The binder covers a patch of a GCN5-related N-acetyltransferase from Oleidesulfovibrio alaskensis where helices, strands and loops meet. This surface mixes nonpolar side chains and exposed backbone with several charged groups, and the binder, an 87-residue minibinder, faces it with helices 3 and 4.

Target sequence: MQKTTQTPVVHMMRPHEAGAVCALIAEVFDEFVAPEYCAAGAAHFHTFVQPDVLQGRIADGGMVFVAYMGDELAGIIEMRVCEHVVMLFTAARWQRRGIARRLLDAALEECRALNGTVRRLTVNSSPNAVPVYARLGFIADGPEQERDGIRHTPMTKLCDADAPPAV

Starting binder sequence: MEEFEELRKLFEEILEKIGERNKSEEVRKAIEKLKEELEAFFKGEIDDYEAFFRIKYRFVKLIRRYGGDELRKLLKKIRFLFVRIVE

The predicted pose of the binder on its target:
Amino acid sequence: MQKTTQTPVVHMMRPHEAGAVCALIAEVFDEFVAPEYCAAGAAHFHTFVQPDVLQGRIADGGMVFVAYMGDELAGIIEMRVCEHVVMLFTAARWQRRGIARRLLDAALEECRALNGTVRRLTVNSSPNAVPVYARLGFIADGPEQERDGIRHTPMTKLCDADAPPAV
Amino acid sequence: MEEFEELRKLFEEILEKIGERNKSEEVRKAIEKLKEELEAFFKGEIDDYEAFFRIKYRFVKLIRRYGGDELRKLLKKIRFLFVRIVE
């Protein structure tokens, strides 16, 4: 059977895209994540995803990749110093189409270009995203935690690992 | 562009200070590579956003790992100049 579905285009976020990126993050967060947060935690998250605050993290060593389906922004990944996934969001209508994997792969490719290797990535997953990260190869480091009214599960993905040291 | 020249001078100062403070082979190689990439900017050989982002990223990483409190104070200025240049 022939399939003519559009293929996502993934590239590094440009500064002028920050407004649209933050709008997508807020939309997905409000629908799927905010119901499990307290009001203070949700307000803190919204402050965290303001365009100028995001740009500050990028200037401080973060990076953001965006995925488009045609002209529509479909997903984003933010990385901190090629060690930690800060967030990974896919628009509801585009979920389950491999966009999260494409975003992660693009970020890892860039991190390899910058650093040569990427030994591991970490994430503090929201409860609803744990299965998504598990499918991407992340493994929970321990039980779900709660801090400041925000529930999360710390998870680690081994990437270009060298042999681990003894112990 | 005035912001680009200001950032260039700032990056050169950072490389000099870090190289004086840390003589390890790892740091020397990182500084040497960054000098080559920065020189390419002065000649106009690198003019795409992703290349510029990579140079900035490497400087921020170098500062965070080896810059100490003095050079880490420059991260705000680097952020300001970078945003101005890419707009």

Every structure and every effect on binding described here comes from computation rather than experiment. Each candidate is made from, and compared with, the template, meaning the best design so far. Mutations are always in the binder and are kept only if the candidate improves on the template.

We begin with Arg79Met on helix 4, where the arginine lies against target Gly56 and Ala59. This variant is predicted to bind much more strongly than the starting design and becomes the template. The methionine meets target Ile58 and Ala59, a nonpolar spot that probably suits an uncharged chain. Contacts also shift elsewhere: binder Arg64 reaches target Val81, for example, while binder Val86 leaves target Pro15.

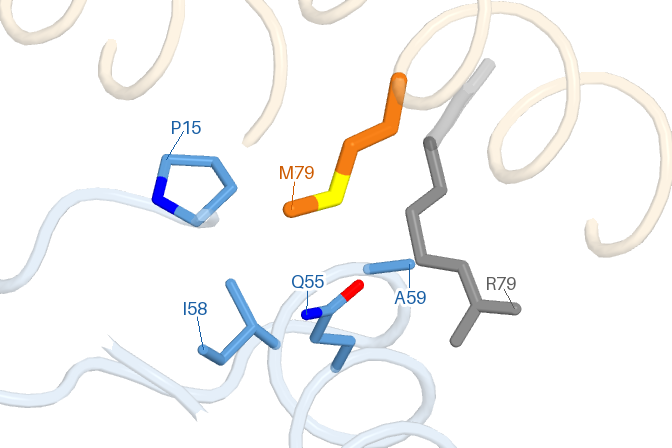
Arg79Met, with the old binder laid onto the new pose, shows the old side chain in gray, the new in orange, and target Pro15, Gln55, Ile58 and Ala59 in blue. Dashes in these pictures mark polar contacts in a single prediction; the discussion ignores those that don't recur across predictions.

Val83Leu lengthens a helix 4 side chain that rests on target Pro15. In the model, it appears highly detrimental to binding. No reliable bound arrangement emerges, so there are no contacts to explain the loss.

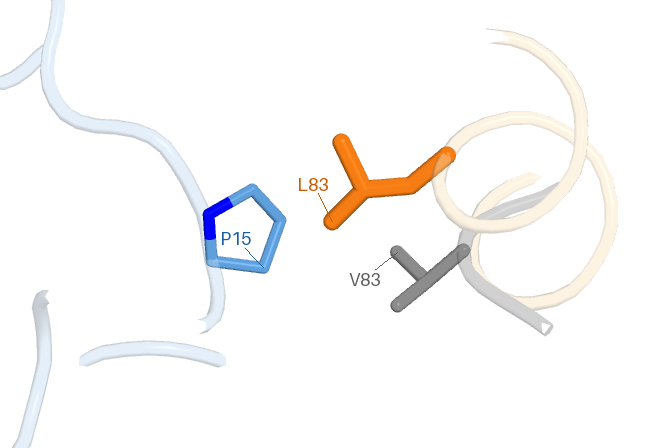
Val83Leu is overlaid on the template's pose beside target Pro15.

Lys56Met replaces a helix 3 lysine that hydrogen-bonds to the backbone of target Ile58. This candidate is predicted to bind more tightly and becomes the template. The methionine sits against target Ala59, while binder Tyr57 gains target Asn115 and binder Phe80 gains target Asp52 and Gly56. The added packing seems to outweigh the lost hydrogen bond.

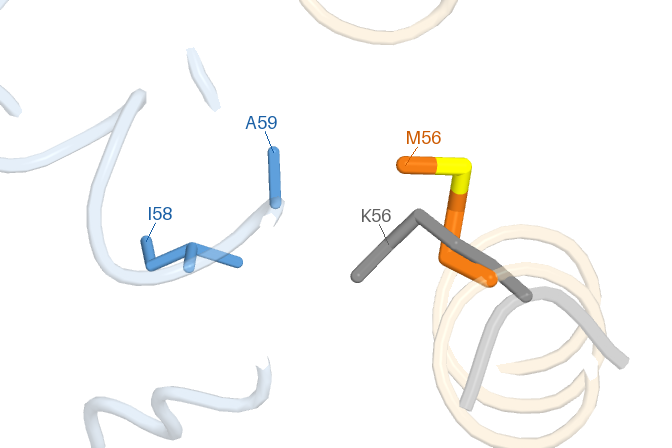
Lys56Met is shown with target Ile58 and Ala59.

Met79Phe/Val83Leu alters the methionine touching target Ile58 and Ala59 and the valine now touching target Pro15 and Gln55. With both mutations, binding is expected to be better, and the pair is carried forward. Phe79 keeps the methionine's partners and adds target Gln55, Leu83 keeps the valine's, and binder Lys76 gains a salt bridge to target Asp60. The ring may fill the site more fully, but neither mutation is tested alone on this template. Since Val83Leu fares badly in the earlier setting, its effect seems to depend on its neighbors.

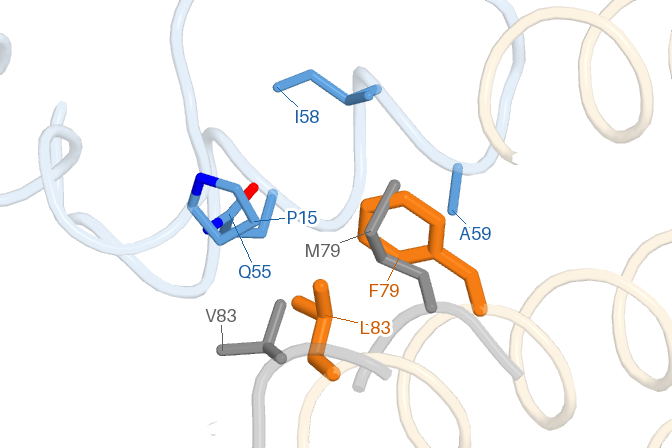
Met79Phe/Val83Leu is shown with target Pro15, Gln55, Ile58 and Ala59.

Tyr49Ile replaces a helix 3 ring that spans target Met12, Arg14 and Pro15. The variant is expected to show far weaker binding than the template. Isoleucine retains only Pro15, and binder Phe53 loses target Gly62 and Met63. A short, branched chain apparently cannot cover the same area.

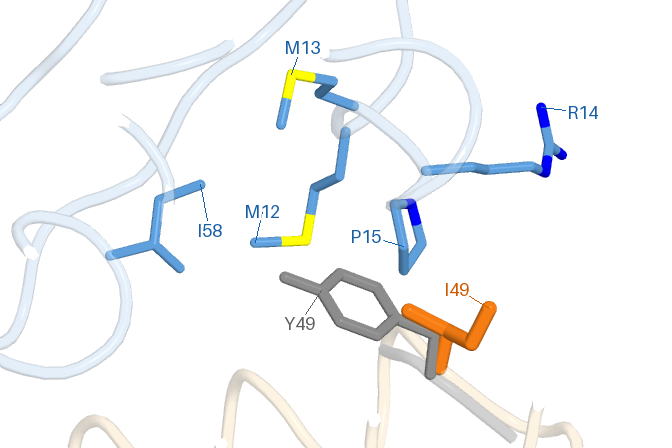
Tyr49Ile is shown with target Met12, Met13, Arg14, Pro15 and Ile58.

In Glu50Val/Lys76Arg, the original glutamate only grazes target Met12, while the lysine contacts target Gly56 and Ala59 and pairs with Asp60. The double mutation appears inconsequential for predicted binding, so the template stays. Valine remains marginal, and arginine keeps the salt bridge while hydrogen-bonding to the backbone of target Gly56. Conserving the positive charge may be why little changes.

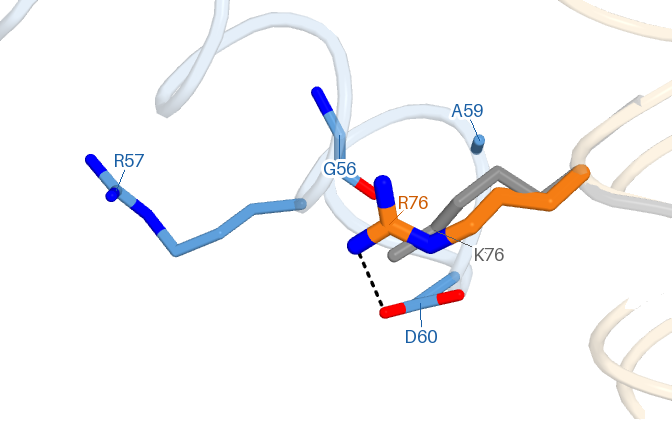
Lys76Arg is shown with target Gly56, Arg57, Ala59 and Asp60.

Arg54Ala/Phe80Leu changes an arginine that pairs with target Glu110 and leans on Leu114, along with a phenylalanine lying over target Gln55 and Gly56. As modelled, this candidate binds much more loosely. Alanine scarcely reaches Leu114, and the new leucine has no consistent partner. Losing the salt bridge, the ring's packing or both could be responsible.

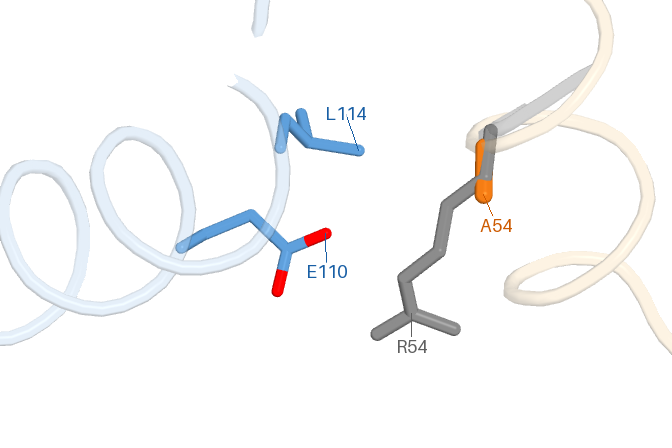
Arg54Ala is shown with target Glu110 and Leu114.

Arg72Ile replaces a helix 4 arginine that forms a salt bridge with target Asp60. If it is made, binding is predicted to be poorer. Isoleucine only brushes Asp60, and binder Lys76 loses its own bridge to that residue. Binder Arg64 forms one instead, which apparently does not compensate.

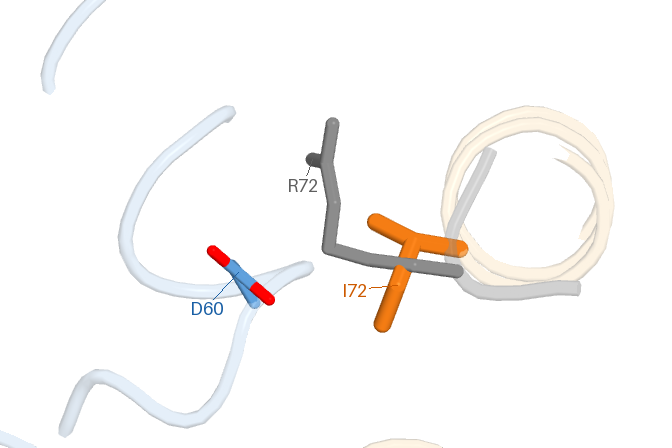
Arg72Ile is shown with target Asp60.

Arg64Met acts on helix 3, where the arginine lies along target Val81 and pairs with Glu83. The variant is expected to bind far more weakly than the template. It cannot be placed on the target with confidence, so blaming the missing charge is only an inference.

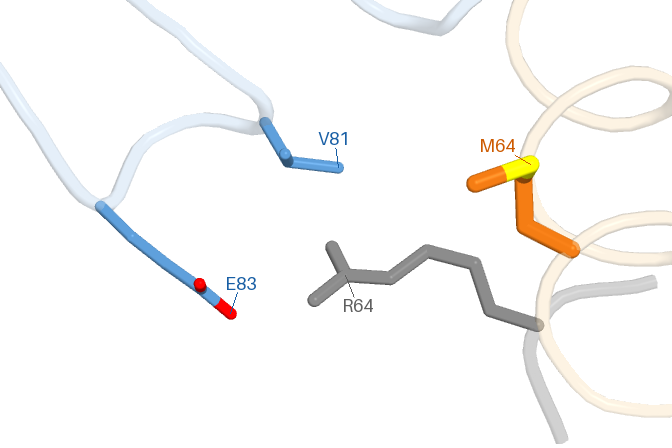
Arg64Met is overlaid on the template's pose near target Val81 and Glu83.

Arg64Ile puts a branched side chain in place of the same arginine, beside target Val81 and Glu83. It appears strongly detrimental to computed binding. Again no dependable complex emerges, suggesting that nonpolar bulk cannot stand in for the salt bridge.

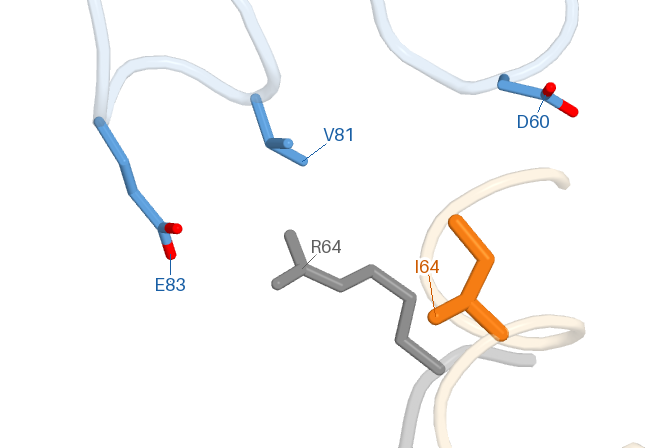
Arg64Ile is overlaid on the template's pose near target Asp60, Val81 and Glu83.

Arg58Asn/Leu83Ala shortens an arginine that hydrogen-bonds to the backbone of target Leu114 and a leucine that contacts target Pro15 and Gln55. The prediction for this candidate is looser binding. Asparagine makes no lasting contact, and alanine keeps only Pro15. Both may simply lack reach, though their effects cannot be separated.

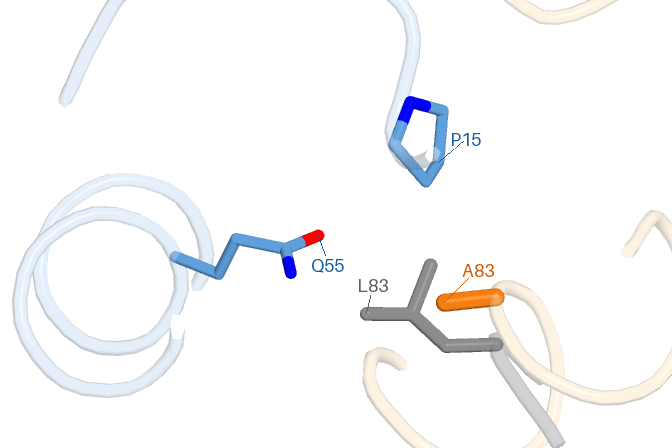
Leu83Ala is shown with target Pro15 and Gln55.

Phe53Lys replaces a helix 3 ring seated among target Met12, Ile58, Gly62 and Met63. With this mutation, binding is expected to be much poorer. Lysine still touches Met12 and Ile58 and hydrogen-bonds to the backbone of Ile58 and Gly62, but it loses Met63. Those bonds probably do not repay the cost of moving a charge from water into a largely nonpolar site.

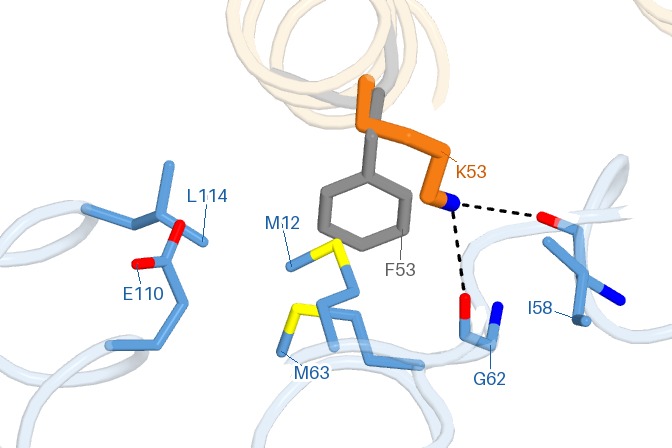
Phe53Lys is shown with target Met12, Ile58, Gly62, Met63, Glu110 and Leu114.

Tyr57Met changes a helix 3 tyrosine that contacts target Val81, Cys82, Leu114 and Asn115, with a hydrogen bond to the asparagine. The variant is predicted to show weaker binding than the template. Methionine keeps Leu114 and finds target Gly61 but gives up the rest, presumably because it has neither the ring's breadth nor its hydroxyl.

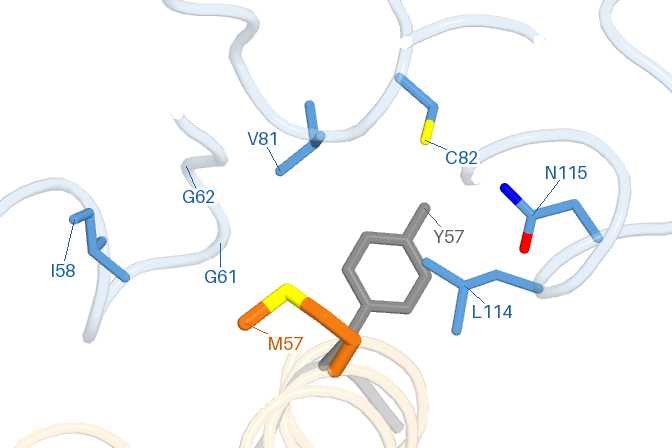
Tyr57Met is shown with target residues including Gly61, Val81, Cys82, Leu114 and Asn115.

Leu75Tyr enlarges a helix 4 residue in only glancing contact with target Ala59. It appears very detrimental to modelled binding. Tyrosine presses against Ala59 and hydrogen-bonds to its backbone, but binder Lys76 loses target Gly56 and Ala59, and binder Phe53 loses target Gly62. The larger ring may make its own contacts at the expense of the overall fit.

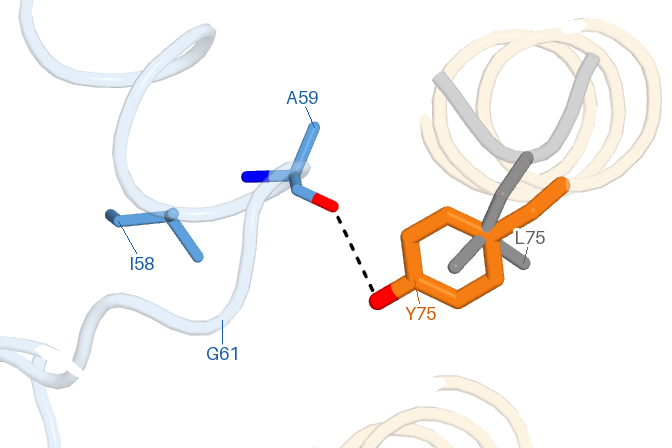
Leu75Tyr is shown with target Ile58, Ala59 and Gly61.

Arg64Tyr puts an aromatic ring where arginine meets target Val81 and Glu83. On this binder, the mutation is predicted to loosen binding greatly. Tyrosine loses both partners and merely skims target Asp60. Together with methionine and isoleucine, it points to a need for a long, positively charged chain here.

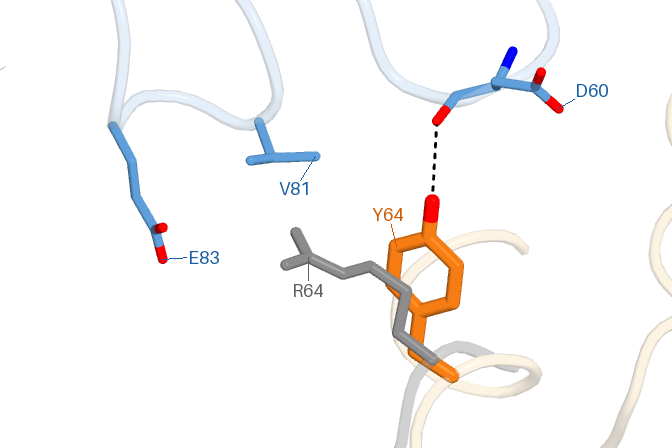
Arg64Tyr is shown with target Asp60, Val81 and Glu83.

Arg54Gln substitutes a neutral amide for the arginine that bridges to target Glu110 and rests on Leu114. If it is made, predicted binding is far poorer. The model gives no trustworthy placement to inspect, but the loss suggests that this arginine matters even when binder Phe80 is intact.

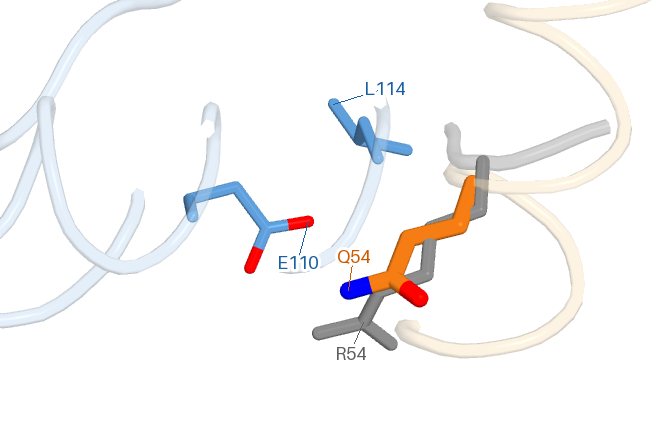
Arg54Gln is overlaid on the template's pose near target Glu110 and Leu114.

Arg58Asp/Arg72Asn replaces the arginines that engage the backbone of target Leu114 and the side chain of target Asp60, respectively. The variant is expected to bind much more weakly than the template. Its bound position is uncertain. Aspartate cannot donate a side-chain hydrogen bond and asparagine cannot form a salt bridge, so either mutation may contribute.

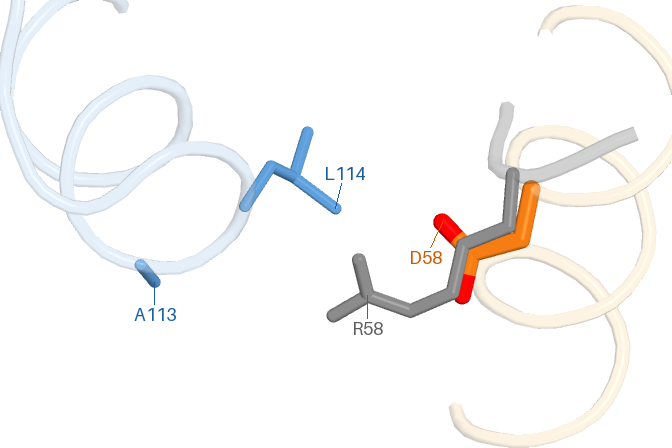
Arg58Asp is overlaid on the template's pose near target Ala113 and Leu114.

Tyr49Glu introduces an acid in place of the ring covering target Met12, Arg14 and Pro15. It appears detrimental to predicted binding. Glutamate touches only Pro15 and forms no salt bridge with Arg14, while binder Phe53 trades target Ile58, Gly62 and Met63 for Pro15. As the isoleucine variant also suggests, the tyrosine may help keep that neighboring ring seated.

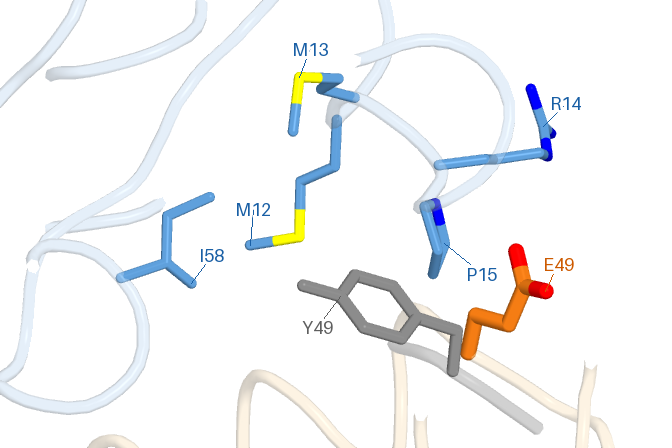
Tyr49Glu is shown with target Met12, Met13, Arg14, Pro15 and Ile58.

The best design overall is the one produced by Met79Phe/Val83Leu. Relative to the start it carries Lys56Met/Arg79Phe/Val83Leu, and it is predicted to bind far better, with a confidently modelled interface.

Final binder sequence: MEEFEELRKLFEEILEKIGERNKSEEVRKAIEKLKEELEAFFKGEIDDYEAFFRIMYRFVKLIRRYGGDELRKLLKKIFFLFLRIVE

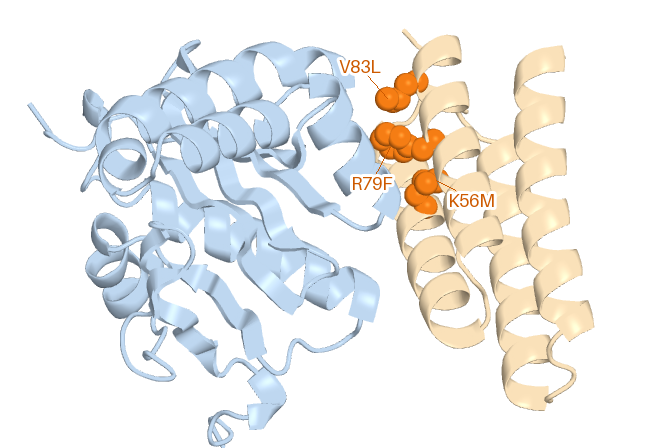
The whole final complex shows the target in pale blue, the binder in pale orange, and the side chains that differ from the start as orange spheres.

For this target, the predictions favor a nonpolar center flanked by positive charges. On binder helix 3, they favor aromatic rings: Tyr49 over target Met12, Arg14 and Pro15, Phe53 among target Met12, Ile58 and Met63, and Tyr57 between target Val81 and Asn115. Near target Ile58 and Ala59, hydrophobic side chains such as binder Met56 and Phe79 are preferred to the original basic ones. Binder Leu83 covers target Pro15 and Gln55, but succeeds only in the design that also has those two residues.

Around this center, the predictions favor long basic side chains, with binder Arg54 facing target Glu110, binder Arg64 facing target Glu83, and binder Arg72 and Lys76 facing target Asp60. Arginine also seems acceptable at binder position 76, and binder Arg58 and Phe80 look worth keeping, although neither is mutated alone. The predictions argue against removing the arginine salt bridges, replacing the helix 3 rings with smaller or charged side chains, and adding a bulky ring at binder position 75.